# A nanobody against a secreted actinomycete protein

Our target is a secreted protein from Actinomycetes, or possibly one domain of it, and our binder is a nanobody.

Target sequence: MALSVVYAADTGHVVGALALTGAGAPADVASLVGRALPLRVSLGEGRIATLPLNARDLDVAAVDDEPGALAQPLAHGVETTPEGKPKPGLVRLASWTEGITLATDGVTVTVKVASARATPVVALVSDEQDTHVLTGEIPAQQTQVKLPVTLEAGSAHGVLVLAVGWAGRLERLGVT

Starting nanobody: EVQLVESGGGLVQAGGSLRLSCVASGIIRPNGMMAWYRQPPGNERDWVATIFFYSIKYADSVKGRFTVSRDNAKNTLYLQMNSLEPEDTATYYCWDDKNKIWGQGTLVTVSS

Modelled complex:
Amino acid sequence: MALSVVYAADTGHVVGALALTGAGAPADVASLVGRALPLRVSLGEGRIATLPLNARDLDVAAVDDEPGALAQPLAHGVETTPEGKPKPGLVRLASWTEGITLATDGVTVTVKVASARATPVVALVSDEQDTHVLTGEIPAQQTQVKLPVTLEAGSAHGVLVLAVGWAGRLERLGVT
Amino acid sequence: EVQLVESGGGLVQAGGSLRLSCVASGIIRPNGMMAWYRQPPGNERDWVATIFFYSIKYADSVKGRFTVSRDNAKNTLYLQMNSLEPEDTATYYCWDDKNKIWGQGTLVTVSS
Repeated sequence: MALSVVYAADTGHVVGALALTGAGAPADVASLVGRALPLRVSLGEGRIATLPLNARDLDVAAVDDEPGALAQPLAHGVETTPEGKPKPGLVRLASWTEGITLATDGVTVTVKVASARATPVVALVSDEQDTHVLTGEIPAQQTQVKLPVTLEAGSAHGVLVLAVGWAGRLERLGVT
Repeated sequence: EVQLVESGGGLVQAGGSLRLSCVASGIIRPNGMMAWYRQPPGNERDWVATIFFYSIKYADSVKGRFTVSRDNAKNTLYLQMNSLEPEDTATYYCWDDKNKIWGQGTLVTVSS
């Protein structure tokens, strides 16, 4: 069984997965998602934040089946298979909880363990009206980065955080 | 359209070093899957190394001697080859997995 996965081109995070039968991997992510892949977060009370991932920032790969990838795409990333030849495969990313804080002047991302290399981070933050696309990195030997943005106090936002090496997080958070 | 051009090959004595370059023209992903292969005279292409994001894998025959790196600002993939042996004699090719494109190759000859 083969899967097609859509992943963030800058970080390798899987953001969508399809089971395919009989067809090869699509050559072009836009043929699968159009202009953007919308991720959605309920803000409560019938409100929904949409976090559009632009097709130009996505890629697609055909990979061997991996348990849970269809149900939990964000728990996975793409990598080279263990055999090493150029063939994409899936890896399960390290889970993490807490460590995402929205403030009126920025988004703070804190991972559990420092890495010897800088950790690229992409974040999307949306409140139905405005979507902010934020990029940055956690410096080598550190666990935290603050991504500057102006957010309205006391309001709920849908948030996607893609920190390299860590499972993607898609959740509702309030600004404090 | 993407094209790949290798350079840096040449004649070198055993134990020597060379650095190969693969320059991409056109649009490529900065962190995309790319690879080096080599084709010894009269033989099929053999896989040498793959880079994808920050993960690099090497064939056993070159581990510890060859190092892959890339410079996304220059659209360039490098292969640093140290402690060269006559068995490393081959035409070296760059591969871009997204576009399924080979370069033209650059010849490396390692003399005894």

Every structure here is computed, and every gain, loss or neutral effect is a calculated estimate, not a measurement. Residues are numbered sequentially along each chain, without an antibody numbering scheme.

The starting design sits on three neighbouring patches. The target's loop from T80 to P88 lies against the nanobody's M33 and A35 in CDR1, Y37 and W47 in the framework, T50 and K57 in CDR2, and W95 and D97 in CDR3. Most of these touch the target's P86. Next door, CDR2 lays F52, F53 and Y54 across a surface that includes the target's Y7, V78 and P120. Finally, the binder's R29 and K98 both form salt bridges with the target's D59.

We compare each mutant with the current lead, the best design so far. All changes are in the binder.

## The CDR2 aromatics and CDR3

We begin with F52→M, where the phenyl ring rests on the target's Y7, V78, E79 and T80. Predicted binding is reduced. Methionine reaches the same residues, but the binder's T50 loses its hydrogen bond to the backbone of target G84, and other contacts with that loop shift. A rigid ring may hold CDR2 in place better than a flexible chain.

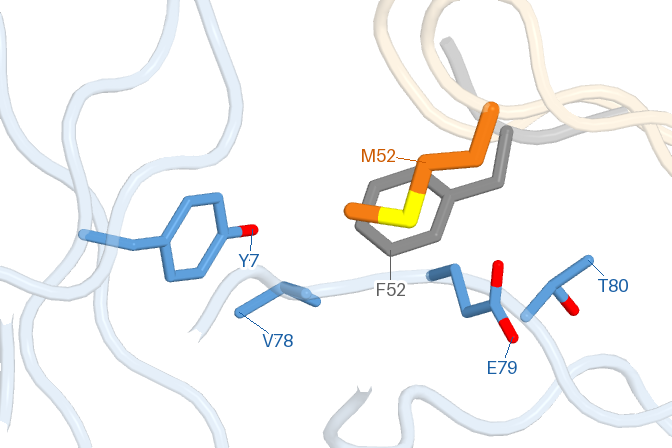
F52→M beside the target's Y7, V78, E79 and T80, with the old side chain gray, the new one orange and target residues blue. The close-ups each come from a single predicted structure, whose polar contacts are dashed; the text follows the consensus of the predictions, so the two can differ.

The next mutant combines A35→S and K98→H. The alanine touches target P86, and the lysine pairs with target D59. The predicted effect is strongly negative, and no reliable binding mode emerges. Histidine is shorter and mostly uncharged, so it probably gives up the salt bridge, while serine brings a hydroxyl to a nonpolar contact. Either could be responsible.

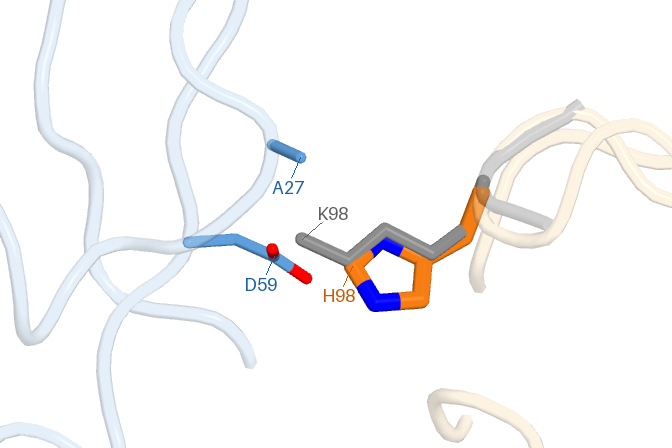
K98→H, overlaid on the lead's pose, near target A27 and D59.

Now take F53→S with D97→R. F53 covers the target's Y7, V78 and the loop from A9 to G12, while D97 touches target P86. Predicted affinity decreases sharply, leaving the nanobody's position uncertain. Serine removes most of a hydrophobic side chain and arginine reverses a charge, but we cannot separate their effects.

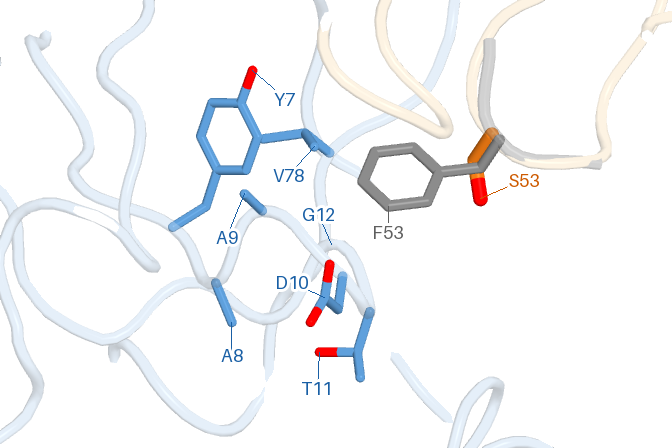
F53→S, overlaid on the lead's pose, with target Y7 through G12 and V78.

F53→I with K98→Y alters the same ring along with the lysine that pairs with target D59. This mutant is predicted to destabilize the complex severely, and it has no dependable placement. Isoleucine keeps position 53 hydrophobic, whereas tyrosine cannot form a salt bridge, which makes the lost charge a plausible suspect.

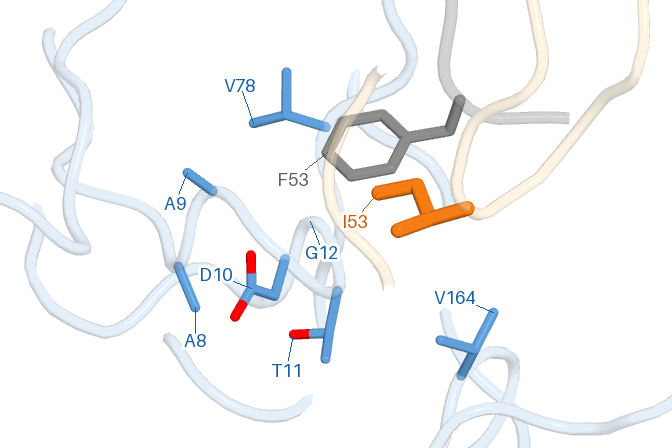
F53→I beside target A8 through G12, V78 and V164.

Then come F53→L and Y54→S, replacing the ring on the target's A9–G12 loop and the tyrosine against target R117 and P120. Predicted binding is greatly reduced, with no trustworthy pose. Removing adjacent rings together may leave CDR2 with too little packing surface.

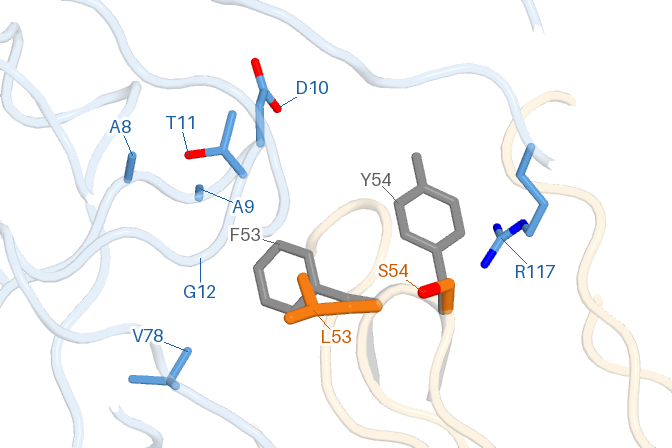
F53→L and Y54→S, overlaid on the lead's pose, near target A8 through G12, V78 and R117.

## The CDR1 arginine and the face of CDR2

R29→Q changes a busy residue. The arginine touches target A9, hydrogen-bonds to the backbone of target R56 and L58, and pairs with D59. This change alone is predicted to impair binding severely, and the model cannot settle on a complex. Glutamine can donate hydrogen bonds, but it probably lacks the reach and charge this site calls for.

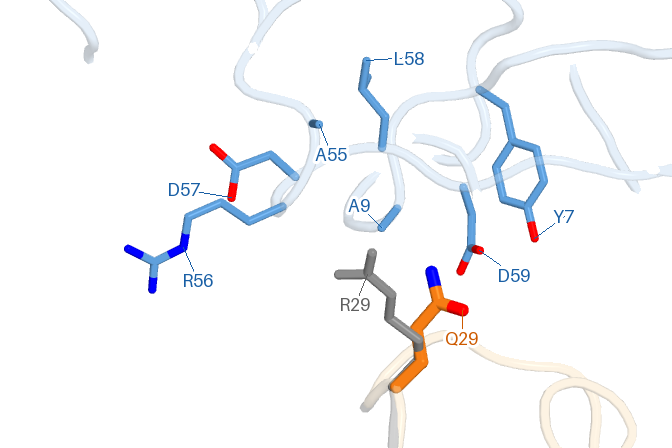
R29→Q, overlaid on the lead's pose, with target Y7, A9 and A55 through D59.

T50→S removes a methyl group from a residue that contacts target T80 and P86 and hydrogen-bonds to the G84 backbone. The predicted effect is negative. Serine bonds to T80 instead, and although new contacts appear nearby, the binder's A35 and Y37 lose touch with P86. Threonine's methyl may orient its hydroxyl and help seat the target loop.

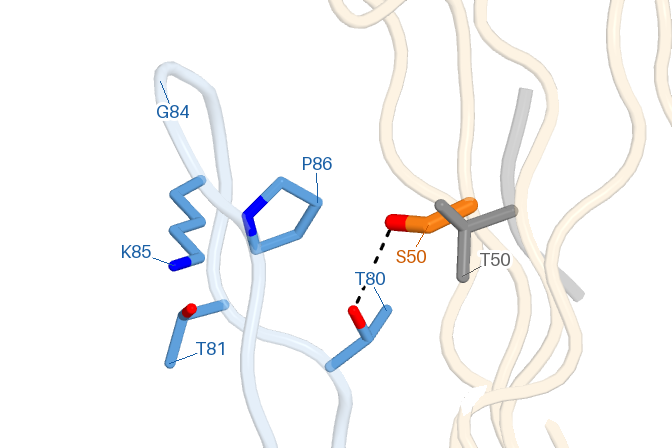
T50→S beside target T80, T81 and G84 through P86.

With R29→H, we offer a ring in place of the arginine that engages target R56, L58 and D59. Predicted affinity falls steeply, and no credible pose remains. Like glutamine, histidine is shorter and largely neutral, which supports the idea that this site needs a long cation.

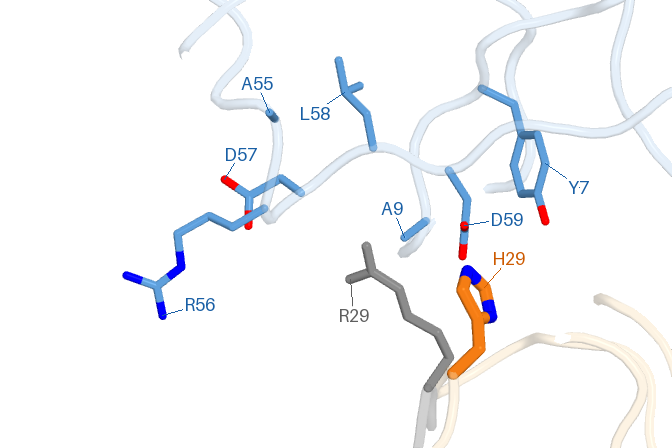
R29→H, overlaid on the lead's pose, with target Y7, A9 and A55 through D59.

Next, T50→A accompanies F53→W. The threonine bonds to target G84, and the phenylalanine spreads over the target's A9–G12 loop. The pair is predicted to destabilize the complex greatly, leaving its geometry unresolved. Alanine has no hydroxyl to offer and tryptophan may crowd the loop, so both are suspects.

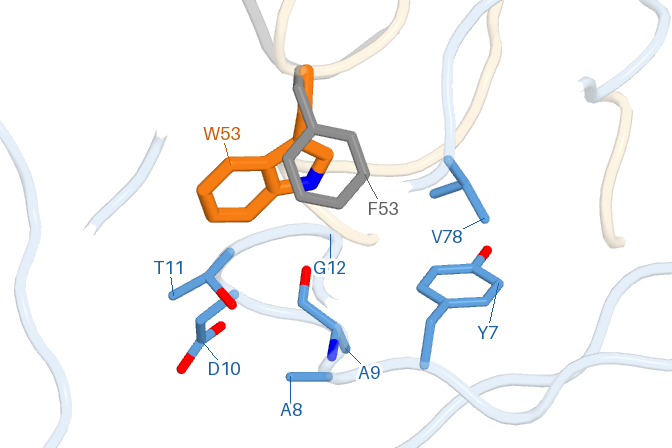
F53→W, overlaid on the lead's pose, with target Y7 through G12 and V78.

Here is F53→I on its own, replacing the ring that covers target Y7, A9 through G12 and V78. Predicted binding is improved, and this mutant becomes the current lead. Isoleucine touches only target T11, while the binder's N31 gains a hydrogen bond to target D10. The binder's R29 leaves target A9, and its Y54 leaves R117.

Those contacts do not fully explain the gain, though a smaller side chain may let the loops settle more comfortably. The result also points to K98→Y as the damaging change in the earlier pair.

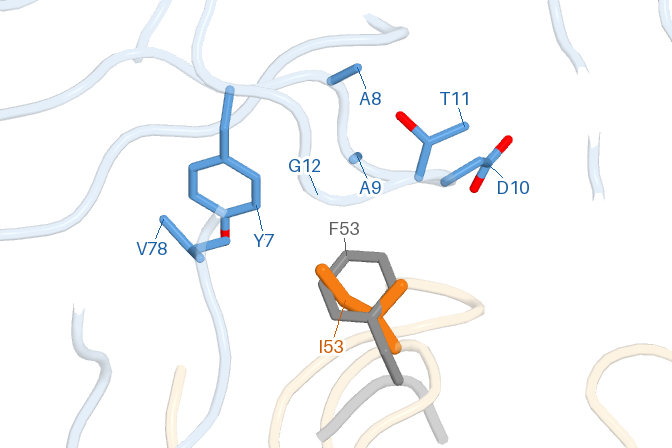
F53→I beside target Y7 through G12 and V78.

From this lead we test T50→R and I53→M, replacing the threonine bonded to target G84 and the isoleucine on target T11. The predicted effect is large and negative, and the docking becomes unreliable. Arginine is probably too bulky for the space beside the target loop, although methionine may contribute too.

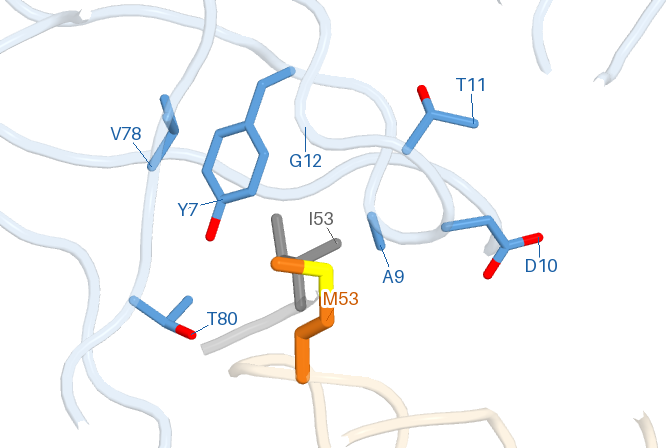
I53→M with target Y7, A9 through G12, V78 and T80.

## The target's loops and the region around D59

T50→D with K98→L changes the contact with target T80, G84 and P86 and the salt bridge to D59. Predicted binding is much reduced, with no convincing arrangement of the chains. Aspartate cannot normally donate a hydrogen bond, and leucine has no charge to offer D59, so each could disrupt a polar contact.

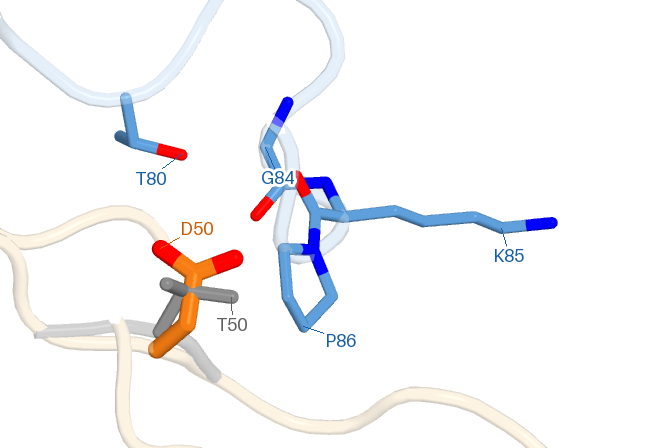
T50→D, overlaid on the lead's pose, with target T80 and G84 through P86.

Consider N31→E with Y54→M. The asparagine bonds to target D10, and the tyrosine now lies against target P120 and V164. Together they are predicted to impair binding heavily, and the pose is in doubt. Glutamate may be repelled by D10, while methionine lacks a flat ring to lay against the proline.

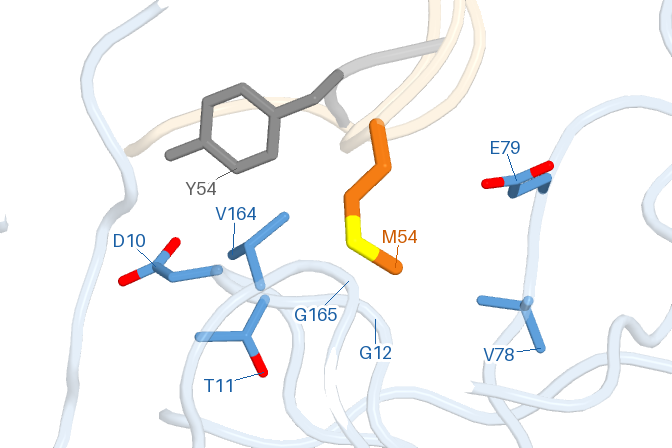
Y54→M, overlaid on the lead's pose, near target D10 through G12, V78, E79 and V164.

M33→V and A35→W both face the target's proline-rich loop: methionine spans T80 and P86 through P88, and alanine meets P86. Predicted affinity decreases greatly, and no well-defined complex results. Shortening one side chain while enlarging the other probably spoils the hollow that receives P86.

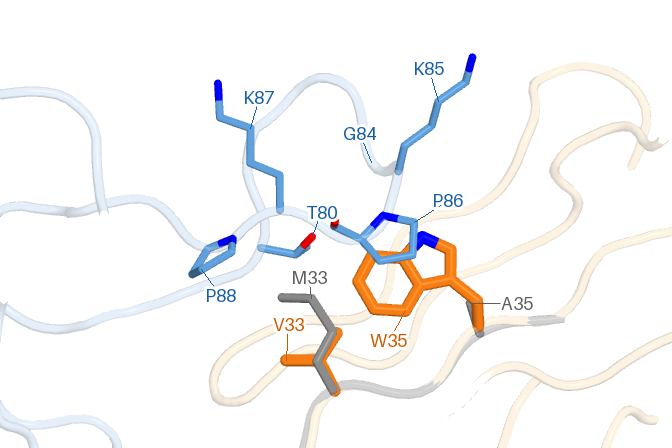
M33→V and A35→W, overlaid on the lead's pose, with target T80 and G84 through P88.

R29→D with Y54→R replaces the arginine paired with target D59 and the ring on target P120 and V164. Again the predicted effect is strongly negative, and the binding mode is uncertain. Aspartate would bring a like charge toward D59. Since milder changes at 29 already cost so much, this mutant says little about position 54.

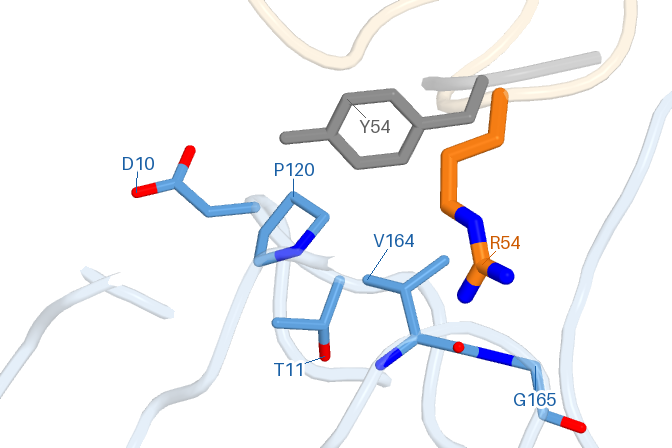
Y54→R, overlaid on the lead's pose, near target D10, T11, P120 and V164.

In CDR3, D97→E and K98→R lengthen the residue touching target P86 and the one paired with D59, keeping both charges. The pair is predicted to stabilize the complex, and both changes carry forward in the current lead. E97 contacts target P88. R98 keeps the salt bridge, lies against D59 and adds a hydrogen bond to the backbone of target A27. Arginine's broad guanidinium group can plausibly serve both partners, but neither change is tested alone, so the credit belongs to the pair.

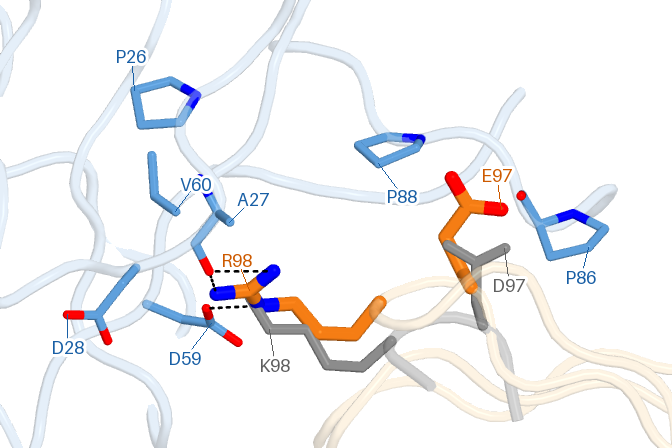
K98→R and D97→E with target P26 through D28, D59, V60, P86 and P88.

Now F52→Y joins Y54→S. F52 rests on target Y7, V78 and E79, while Y54 contacts target P120 and V164 and makes a backbone hydrogen bond to R117. Predicted binding drops substantially, and the nanobody cannot be placed with confidence. The added hydroxyl at 52 may fit poorly, or the missing ring at 54 may cost too much packing.

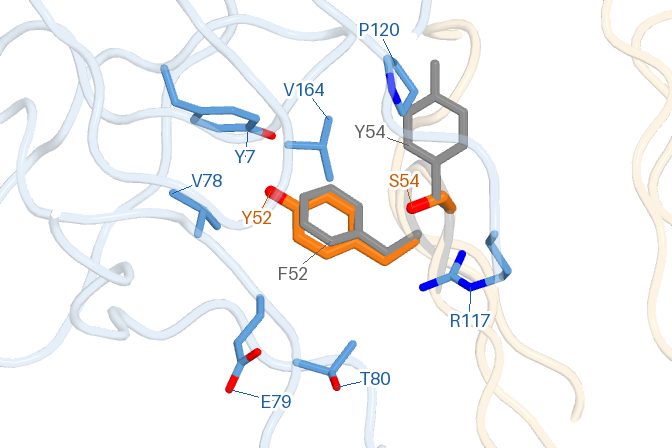
F52→Y and Y54→S, overlaid on the lead's pose, with target Y7, V78 through T80, R117, P120 and V164.

R29→N with R98→Y replaces both arginines paired with target D59, which also bond to the target backbone at R56, L58 and A27. This mutant is predicted to destabilize the complex markedly, with no reliable pose. The likely reason is that D59 loses both of its positive partners.

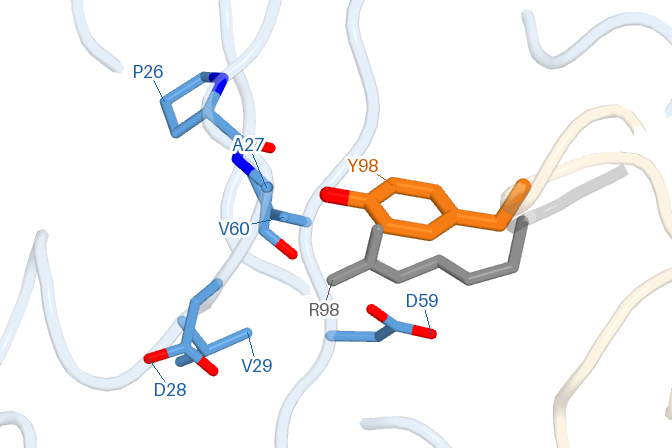
R98→Y, overlaid on the lead's pose, with target P26 through V29, D59 and V60.

## What this target wants

The best design overall carries F53→I, D97→E and K98→R. Its interface is modelled with confidence, and its predicted binding is greatly improved over the start.

Final nanobody: EVQLVESGGGLVQAGGSLRLSCVASGIIRPNGMMAWYRQPPGNERDWVATIFIYSIKYADSVKGRFTVSRDNAKNTLYLQMNSLEPEDTATYYCWDERNKIWGQGTLVTVSS

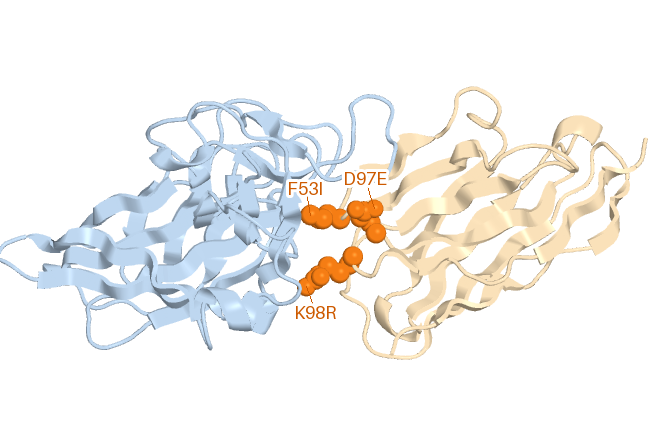
The whole final complex, with the target pale blue, the binder pale orange and the changed side chains as orange spheres.

The predictions favor long, positively charged side chains facing target D59: arginine at binder position 29, and lysine or arginine at 98, with R98 and E97 the preferred pair. The evidence is firmest at 29, where single changes isolate the effect.

Around target P86, they favor keeping the snug cradle of binder M33, A35, Y37, W47 and W95, though the last three are never varied. Threonine at 50, bonded to the target's G84 backbone, is preferred even over serine.

In the rest of CDR2, they favor phenylalanine at 52 against target Y7 and V78, and isoleucine at 53 beside target D10 and T11, with the binder's N31 bonding to D10. Tyrosine at 54 looks worth keeping, although it is only ever replaced alongside another change.

Above all, the predictions argue against neutral or acidic residues opposite D59 and, more tentatively, against added bulk or charge at positions 35 and 50, where the target's loop sits.